Scientist: What surface does this nanobody cover? Its target is a phage protein from Sulfurimonas.

Target: MSRVIIEKECGCFKRSDYQNNVEYATKEEALTQALEIAKDMNEVFCKKHVFQAVENGDDIVIKVDMN

Starting nanobody: QVQLVESGGGLVQAGDSLRLSCAASGRTFSDYFMGWFRQALGKEREFVAVILSSFGSGYYTDSVKGRFTISRDNAKNTVYLQMNSLKPEDTAVYYCARSKGSRVGDPEDESEYAYWGQGTQVTVSS

Structure prediction before any mutation:
């Protein structure tokens, strides 16, 4: 079991349908989802931040930094 | 050529639900962002929601987040807006729009959209 964890929930993230701390059956599924979230946030939903998916043990963390 | 046709509008009471549909004809639908905008009488048209792909996340204006849900069915070339807990302030003509390309700079900016429907009226009485 692997979770996708968003490090910081900015206002743009909160306006999306994306949820934090979602569990997936496999790390591969979690990574795929995290990459999609990061892509959507970076390209479309949020101009103030940069989102990066990073593996952390069995989980994936989406780091959130100022753009 | 792309044509967008909205439907599902009507007169309802506060607290009611409505589901709007936007059927697209013509070219492939699945590669584009689809948005909903609305215009109340005497006001500028404003952003409501956008969806990026058939299974992608919706993104909403603050006043509708938690009440409205955008979704799409690429097999039917249709985007939906489920509107729950409707308020009189939601009264407007609702417009469906398709993006210019697969990448959108600001989904709230009307200039990012190439095609627009004619609109469907939603009226919410108190």
């Amino acid at each position: 079991m692997s979770r996708v964890i968003i490090e910081k929930e900015c206002g743009c993230f909160k306006r999306s349908d994306y949820q934090n701390n979602v569990e997936y059956a496999t790390k591969e599924e979690a990574l795929t989802q995290a990459l999609e979230i990061a892509k959507d946030m970076n390209e479309v939903f949020c101009k103030k931040h940069v989102f990066q998916a990073v593996e952390n043990g069995d989980d994936i963390v989406i780091k959130v930094d100022m753009n | 050529q792309v044509q967008l046709v909205e439907s599902g509008g009507g007169l309802v009471q506060a607290g009611d639900s409505l589901r709007l549909s936007c059927a697209a004809s013509g070219r492939t639908f699945s590669d584009y962002f689809m948005g909903w905008f609305r215009q109340a009488l005497g006001k500028e048209r404003e952003f409501v929601a956008v969806i990026l792909s058939s299974f992608g996340s919706g993104y909403y204006t603050d006043s509708v987040k938690g009440r409205f849900t955008i979704s799409r069915d690429n097999a039917k070339n249709t985007v939906y807006l489920q509107m729950n807990s409707l308020k009189p302030e939601d009264t407007a003509v609702y417009y469906c729009a398709r993006s210019k390309g697969s990448r959108v700079g600001d989904p709230e900016d009307e200039s990012e959209y190439a095609y627009w429907g004619q609109g469907t009226q939603v009226t919410v009485s108190s």

Colleague: It covers target Arg15 through Tyr18 and a helical patch around Val44 and Phe45, bordered by acidic residues. Numbering is sequential along each chain, without an antibody scheme. All structures and binding changes here are computed, not measured.

Scientist: What about S57I+P107V? Binder Ser57 rests against target Tyr18, and Pro107 against target Val44.

Colleague: Predicted binding is improved, making this the baseline for further edits. Both replacements keep those partners. Branched hydrophobic side chains may cover them better, though neither edit is isolated.

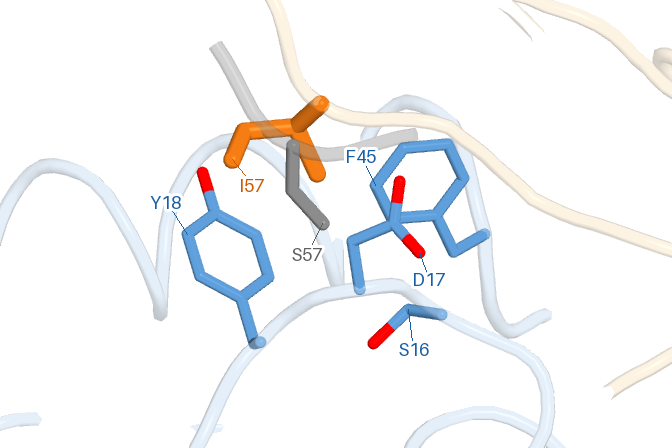
S57I with target Ser16, Asp17, Tyr18 and Phe45, showing the old side chain gray, the new orange and target residues blue. Here and below, any dashes link polar atoms that lie close in one sampled model; a bond that most other predictions lack is treated as absent in the text.

Scientist: And G58T+V104K+E108S? Binder Gly58 hydrogen-bonds through its backbone to target Asp17, Val104 grazes target Glu43 and Lys47, and Glu108 forms a salt bridge with target Arg15.

Colleague: This is expected to hurt greatly, so the baseline stands. No reliable pose emerges; disrupting the backbone pairing or the salt bridge could be responsible.

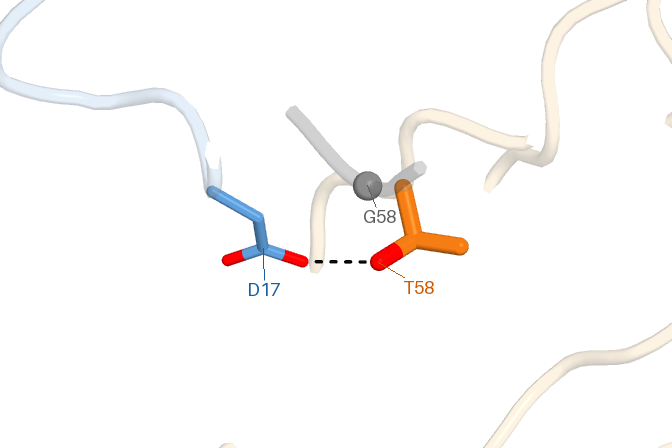
G58T beside target Asp17.

Scientist: What about F55R+D106W? Binder Phe55 lies against target Glu36, while Asp106 hardly reaches target Lys47.

Colleague: The pair comes out ahead in the prediction and is kept. Arg55 forms salt bridges with target Glu36 and Asp40 and hydrogen-bonds to target Tyr18, while Trp106 meets target Lys47. Complementary charge and broader packing probably contribute.

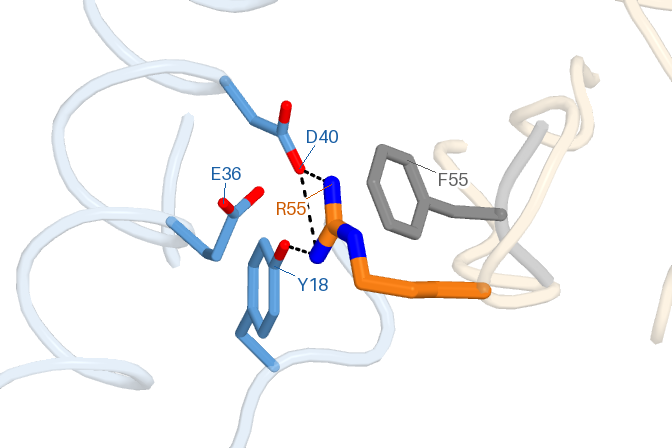
F55R with target Tyr18, Glu36 and Asp40.

Scientist: And G56P+A114G? Binder Gly56 skims target Asp17, and Ala114 has no lasting contact.

Colleague: This is predicted to be advantageous and becomes the baseline. Neither position gains contacts, and binder Arg103 loses its salt bridge to target Glu43, so contacts don't explain it. Proline might stiffen CDR2.

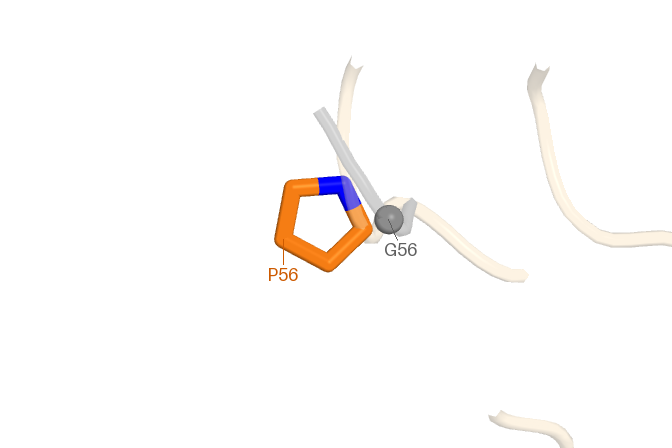
G56P, with no target residue close enough to draw.

Scientist: How about W106D+E108K? Binder Trp106 now spans target Val44 through Lys47, and Glu108 pairs with target Arg15.

Colleague: Predicted binding is reduced, so both edits are dropped. Asp106 retains only target Lys47, and Lys108 has no steady partner. Lost aromatic coverage and charge pairing are plausible causes.

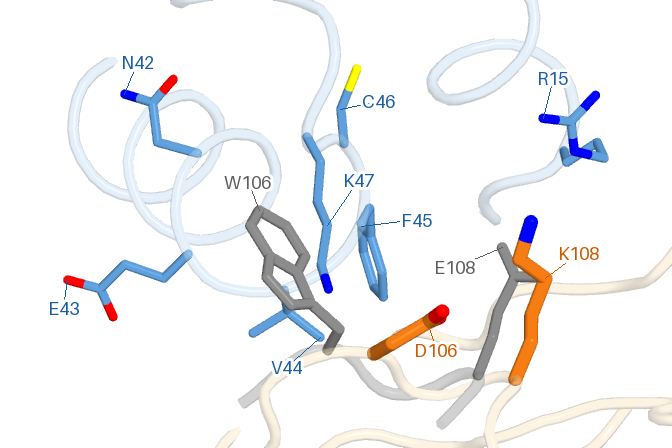
W106D+E108K with target Arg15 and Asn42 through Lys47.

Scientist: And R55E+G58M? Binder Arg55 leans on target Glu36, and Gly58 bonds to target Asp17.

Colleague: The variant falls far behind in the prediction, without a dependable pose. Glutamate may repel the acidic patch, and methionine may crowd the paired backbones.

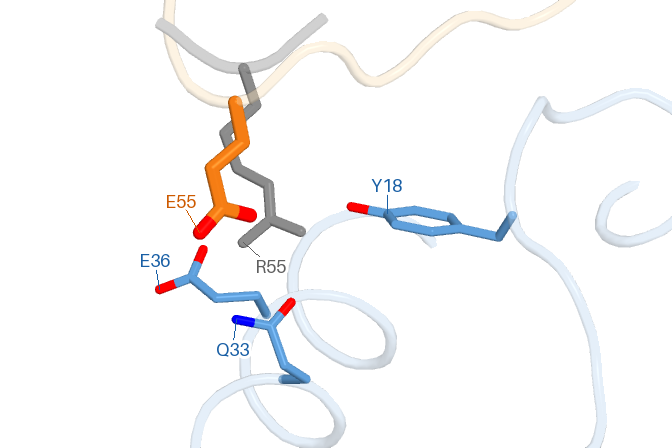
R55E laid onto the earlier design's pose, with target Tyr18, Gln33 and Glu36.

Scientist: What about G58S+Y59Q? Next to Gly58's bonds with target Asp17, binder Tyr59 contacts target Cys12, Arg15, Ser16 and Phe45, hydrogen-bonding to Arg15 and the Phe45 backbone.

Colleague: It is predicted to be severely damaging. The binder's placement is uncertain, but glutamine may pack poorly where the ring sat, while serine may strain the backbone.

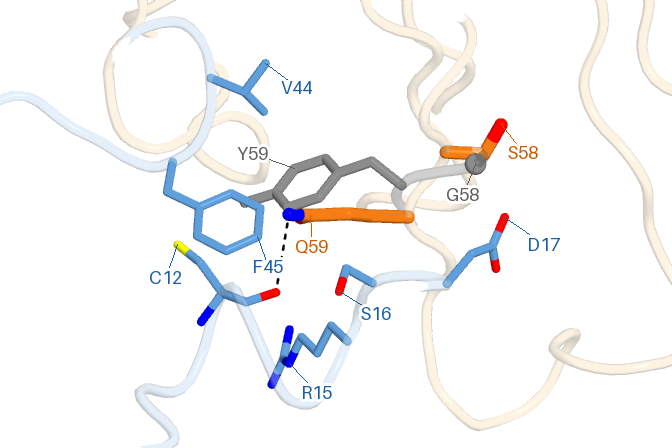
G58S+Y59Q with target Cys12, Arg15, Ser16, Asp17 and Phe45.

Scientist: And Y59L+S99A+S102T? That replaces the same tyrosine and two binder serines without steady target contacts.

Colleague: This is expected to hurt, and the baseline stays. Leu59 keeps target Cys12, Arg15 and Ser16 but loses Phe45 and the tyrosine's hydrogen bonds. Those losses may matter, though the serine edits could also be responsible.

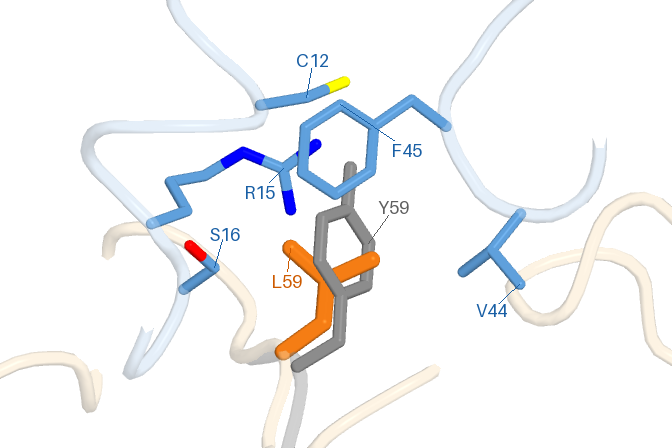
Y59L with target Cys12, Arg15, Ser16, Val44 and Phe45.

Scientist: What does R55F+W106D do? It restores the starting residues where binder Arg55 meets target Glu36 and Trp106 covers target Val44 through Lys47.

Colleague: Predicted binding is sharply reduced. Phe55 still touches target Glu36, but Asp106 has no stable contact, and binder Val107 loses its backbone bond to target Val44. The arginine and tryptophan appear important together.

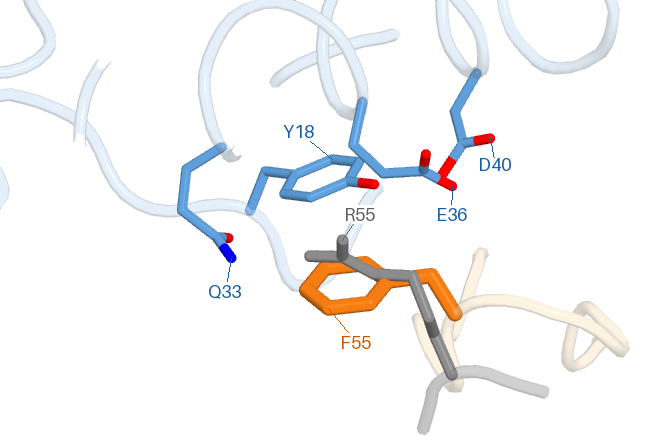
R55F with target Tyr18, Gln33, Glu36 and Asp40.

Scientist: And G58S+G105L? Binder Gly58 pairs with target Asp17, while Gly105 brushes target Glu43 and Val44.

Colleague: It comes out far behind in the prediction. Ser58 keeps the backbone-to-backbone bond but loses the other bond to target Asp17, and binder Tyr60 stops packing there. Leu105 gains nothing. Even a small side chain at 58 may disturb the fit, though leucine could share the blame.

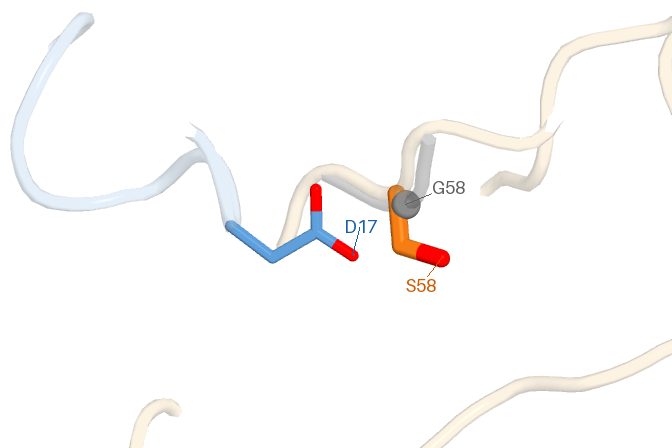
G58S beside target Asp17.

Scientist: How about L52R+W106E+V107F? Binder Leu52 touches target Asp40 and Phe45, Trp106 covers target Val44 through Lys47, and Val107 meets target Val44 and Phe45.

Colleague: That is expected to hurt badly. Arg52 gains salt bridges to target Asp40 and Glu43, but Glu106 only grazes target Cys46, and Phe107 loses the backbone bond to target Val44. New charge pairs apparently cannot replace that close fit.

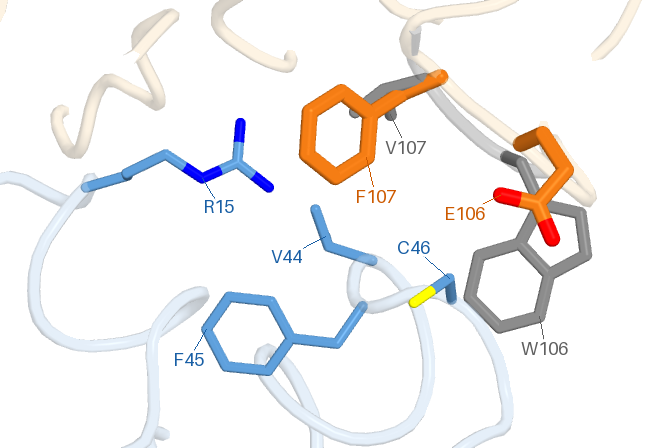
W106E+V107F with target Arg15, Val44, Phe45 and Cys46, the old binder laid onto the new pose.

Scientist: And G58A+G105E+E108Q? Binder Gly58 bonds to target Asp17, Gly105 skims target Glu43 and Val44, and Glu108 pairs with target Arg15.

Colleague: Predicted binding is greatly reduced, with no trustworthy pose. Crowding at 58, repulsion from target Glu43 and removal of the charge pair are all possible reasons.

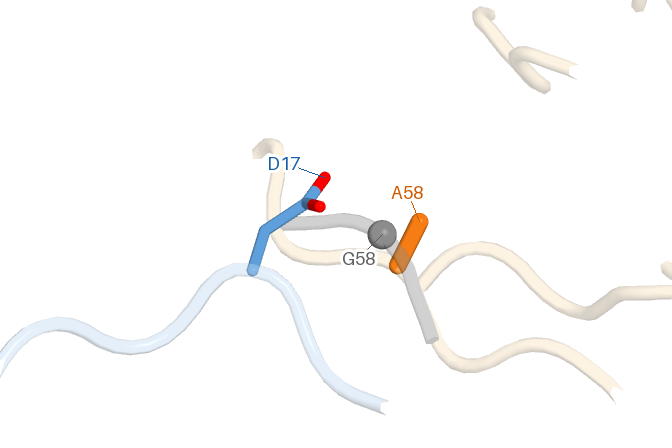
G58A beside target Asp17.

Scientist: What about Y59L+S99A+G101T? Binder Tyr59 sits against target Cys12, Arg15, Ser16 and Phe45; binder Ser99 and Gly101 lack steady contacts.

Colleague: Predicted binding is improved, and all three edits join the baseline. Leu59 packs against target Arg15, Ser16 and Phe45. The earlier leucine variant differs only in carrying S102T instead of G101T, so the threonine's placement seems to matter, perhaps through CDR3 shape.

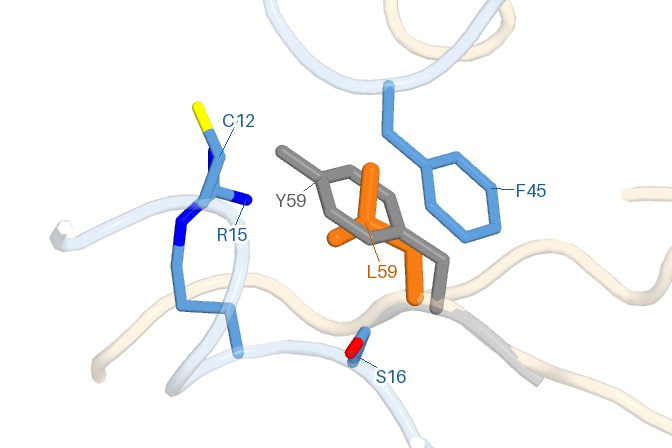
Y59L with target Cys12, Arg15, Ser16 and Phe45.

Scientist: And L59I+D109E? Binder Leu59 has those contacts, and Asp109 forms a salt bridge with target Lys47.

Colleague: The pair is predicted to be highly damaging. Ile59 loses target Arg15, and Glu109 loses the bridge. Both edits preserve chemical character, suggesting that branching or length matters here.

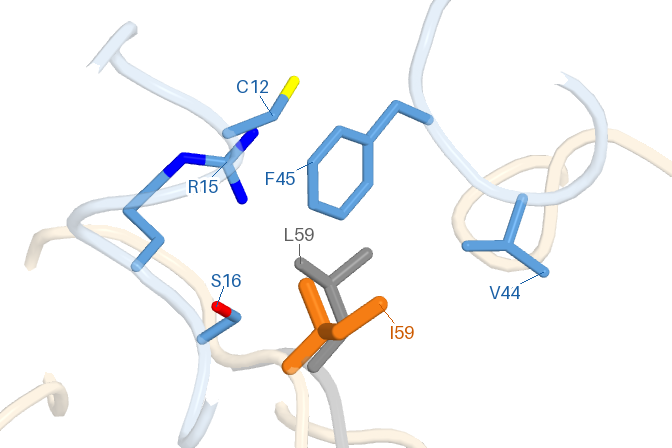
L59I with target Cys12, Arg15, Ser16, Val44 and Phe45.

Scientist: How about P56R+E108W? Binder Pro56 lightly touches target Asp17, and Glu108 pairs with target Arg15.

Colleague: It trails the baseline by far in the prediction. Arg56 adds nothing, and Trp108 trades the salt bridge for contact with target Phe45. Losing the bridge or proline's rigidity may outweigh that packing.

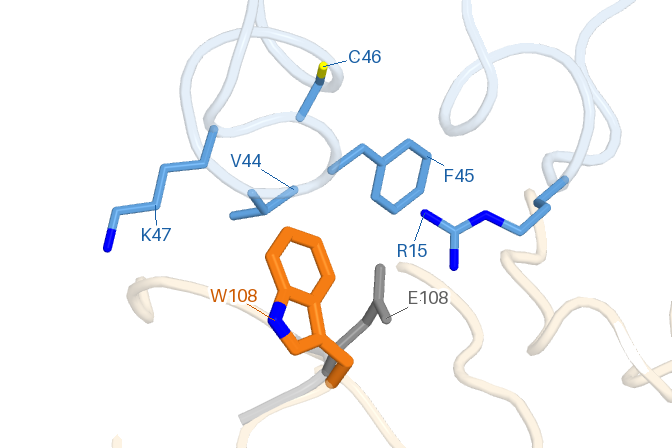
E108W with target Arg15 and Val44 through Lys47.

Scientist: And L59Y+G105S+V107L? Binder Leu59 contacts target Arg15, Ser16 and Phe45, Gly105 grazes the target helix, and Val107 meets target Val44 and Phe45.

Colleague: Predicted binding is reduced. Tyr59 hydrogen-bonds to target Arg15, and the Ser105 backbone to target Lys47. However, Leu107 loses the backbone bond to target Val44, so a poorer CDR3 fit may outweigh the gains.

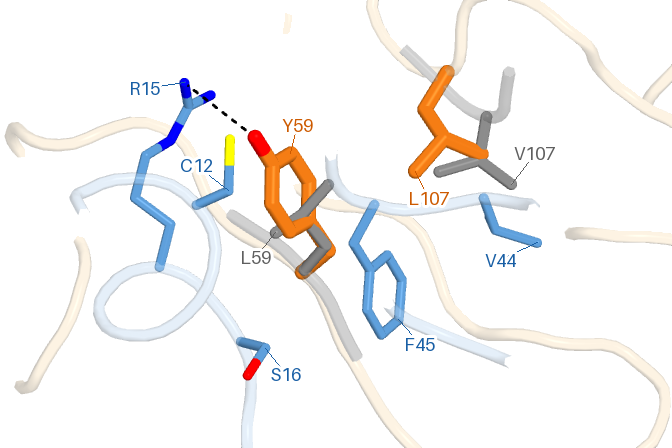
L59Y+V107L with target Cys12, Arg15, Ser16, Val44 and Phe45.

Scientist: What about G58Y+V104R? Binder Gly58 bonds to target Asp17, and Val104 now rests on target Val44.

Colleague: This is expected to hurt severely, and no convincing pose results. Tyrosine probably cannot fit at 58, and arginine may suit the hydrophobic contact poorly.

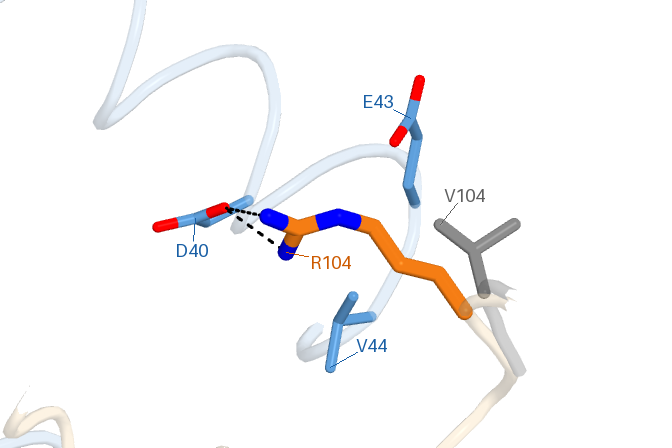
V104R with target Asp40, Glu43 and Val44.

Scientist: And G105V+D109E? Binder Gly105 brushes target Glu43 and Val44, while Asp109 pairs with target Lys47.

Colleague: It comes out behind in the prediction and is dropped. Val105 gains nothing, Glu109 again loses the bridge, and binder Trp106 loses target Asn42 and Glu43. The shorter acid may position its charge better.

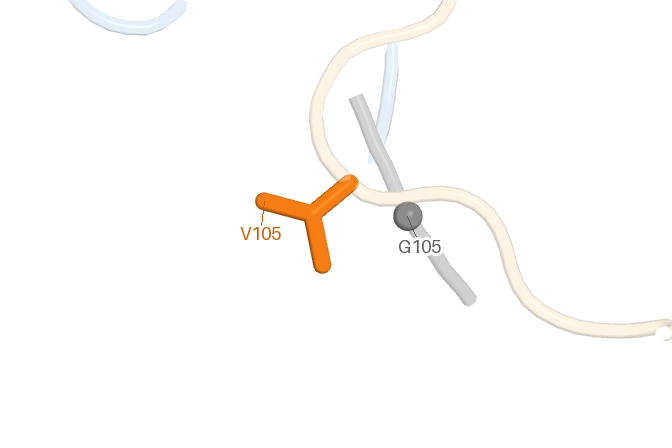
G105V, with no target residue near enough to show.

Scientist: Which design is best overall?

Colleague: The one carrying F55R+G56P+S57I+Y59L+S99A+G101T+D106W+P107V+A114G, whose predicted binding is far better than the start's.

Final nanobody: QVQLVESGGGLVQAGDSLRLSCAASGRTFSDYFMGWFRQALGKEREFVAVILSSRPIGLYTDSVKGRFTISRDNAKNTVYLQMNSLKPEDTAVYYCARAKTSRVGWVEDESEYGYWGQGTQVTVSS

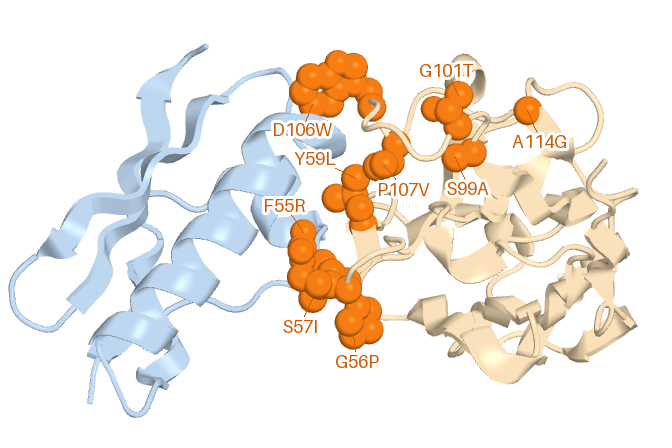
The final complex, with the target pale blue, the binder pale orange and changed side chains as orange spheres.

Scientist: So what does this target want from a binder?

Colleague: The predictions favor backbone pairing from binder Gly58 and Tyr60 to target Asp17 and Arg15. They also favor hydrophobic coverage around target Val44 and Phe45, supplied by binder Leu52, Ile57, Leu59, Val104, Val107 and the broad ring of Trp106. Tyrosine also fits at 59. Around that patch, they favor matched charges: binder Arg55 near target Glu36 and Asp40, Glu108 against target Arg15, and Asp109 against target Lys47.

Because the edits come in groups, individual effects remain inferences. Still, the predictions argue against replacing binder Gly58 or Gly105, putting an acid at 106, enlarging Val107, removing the negative charge at 108 or lengthening Asp109.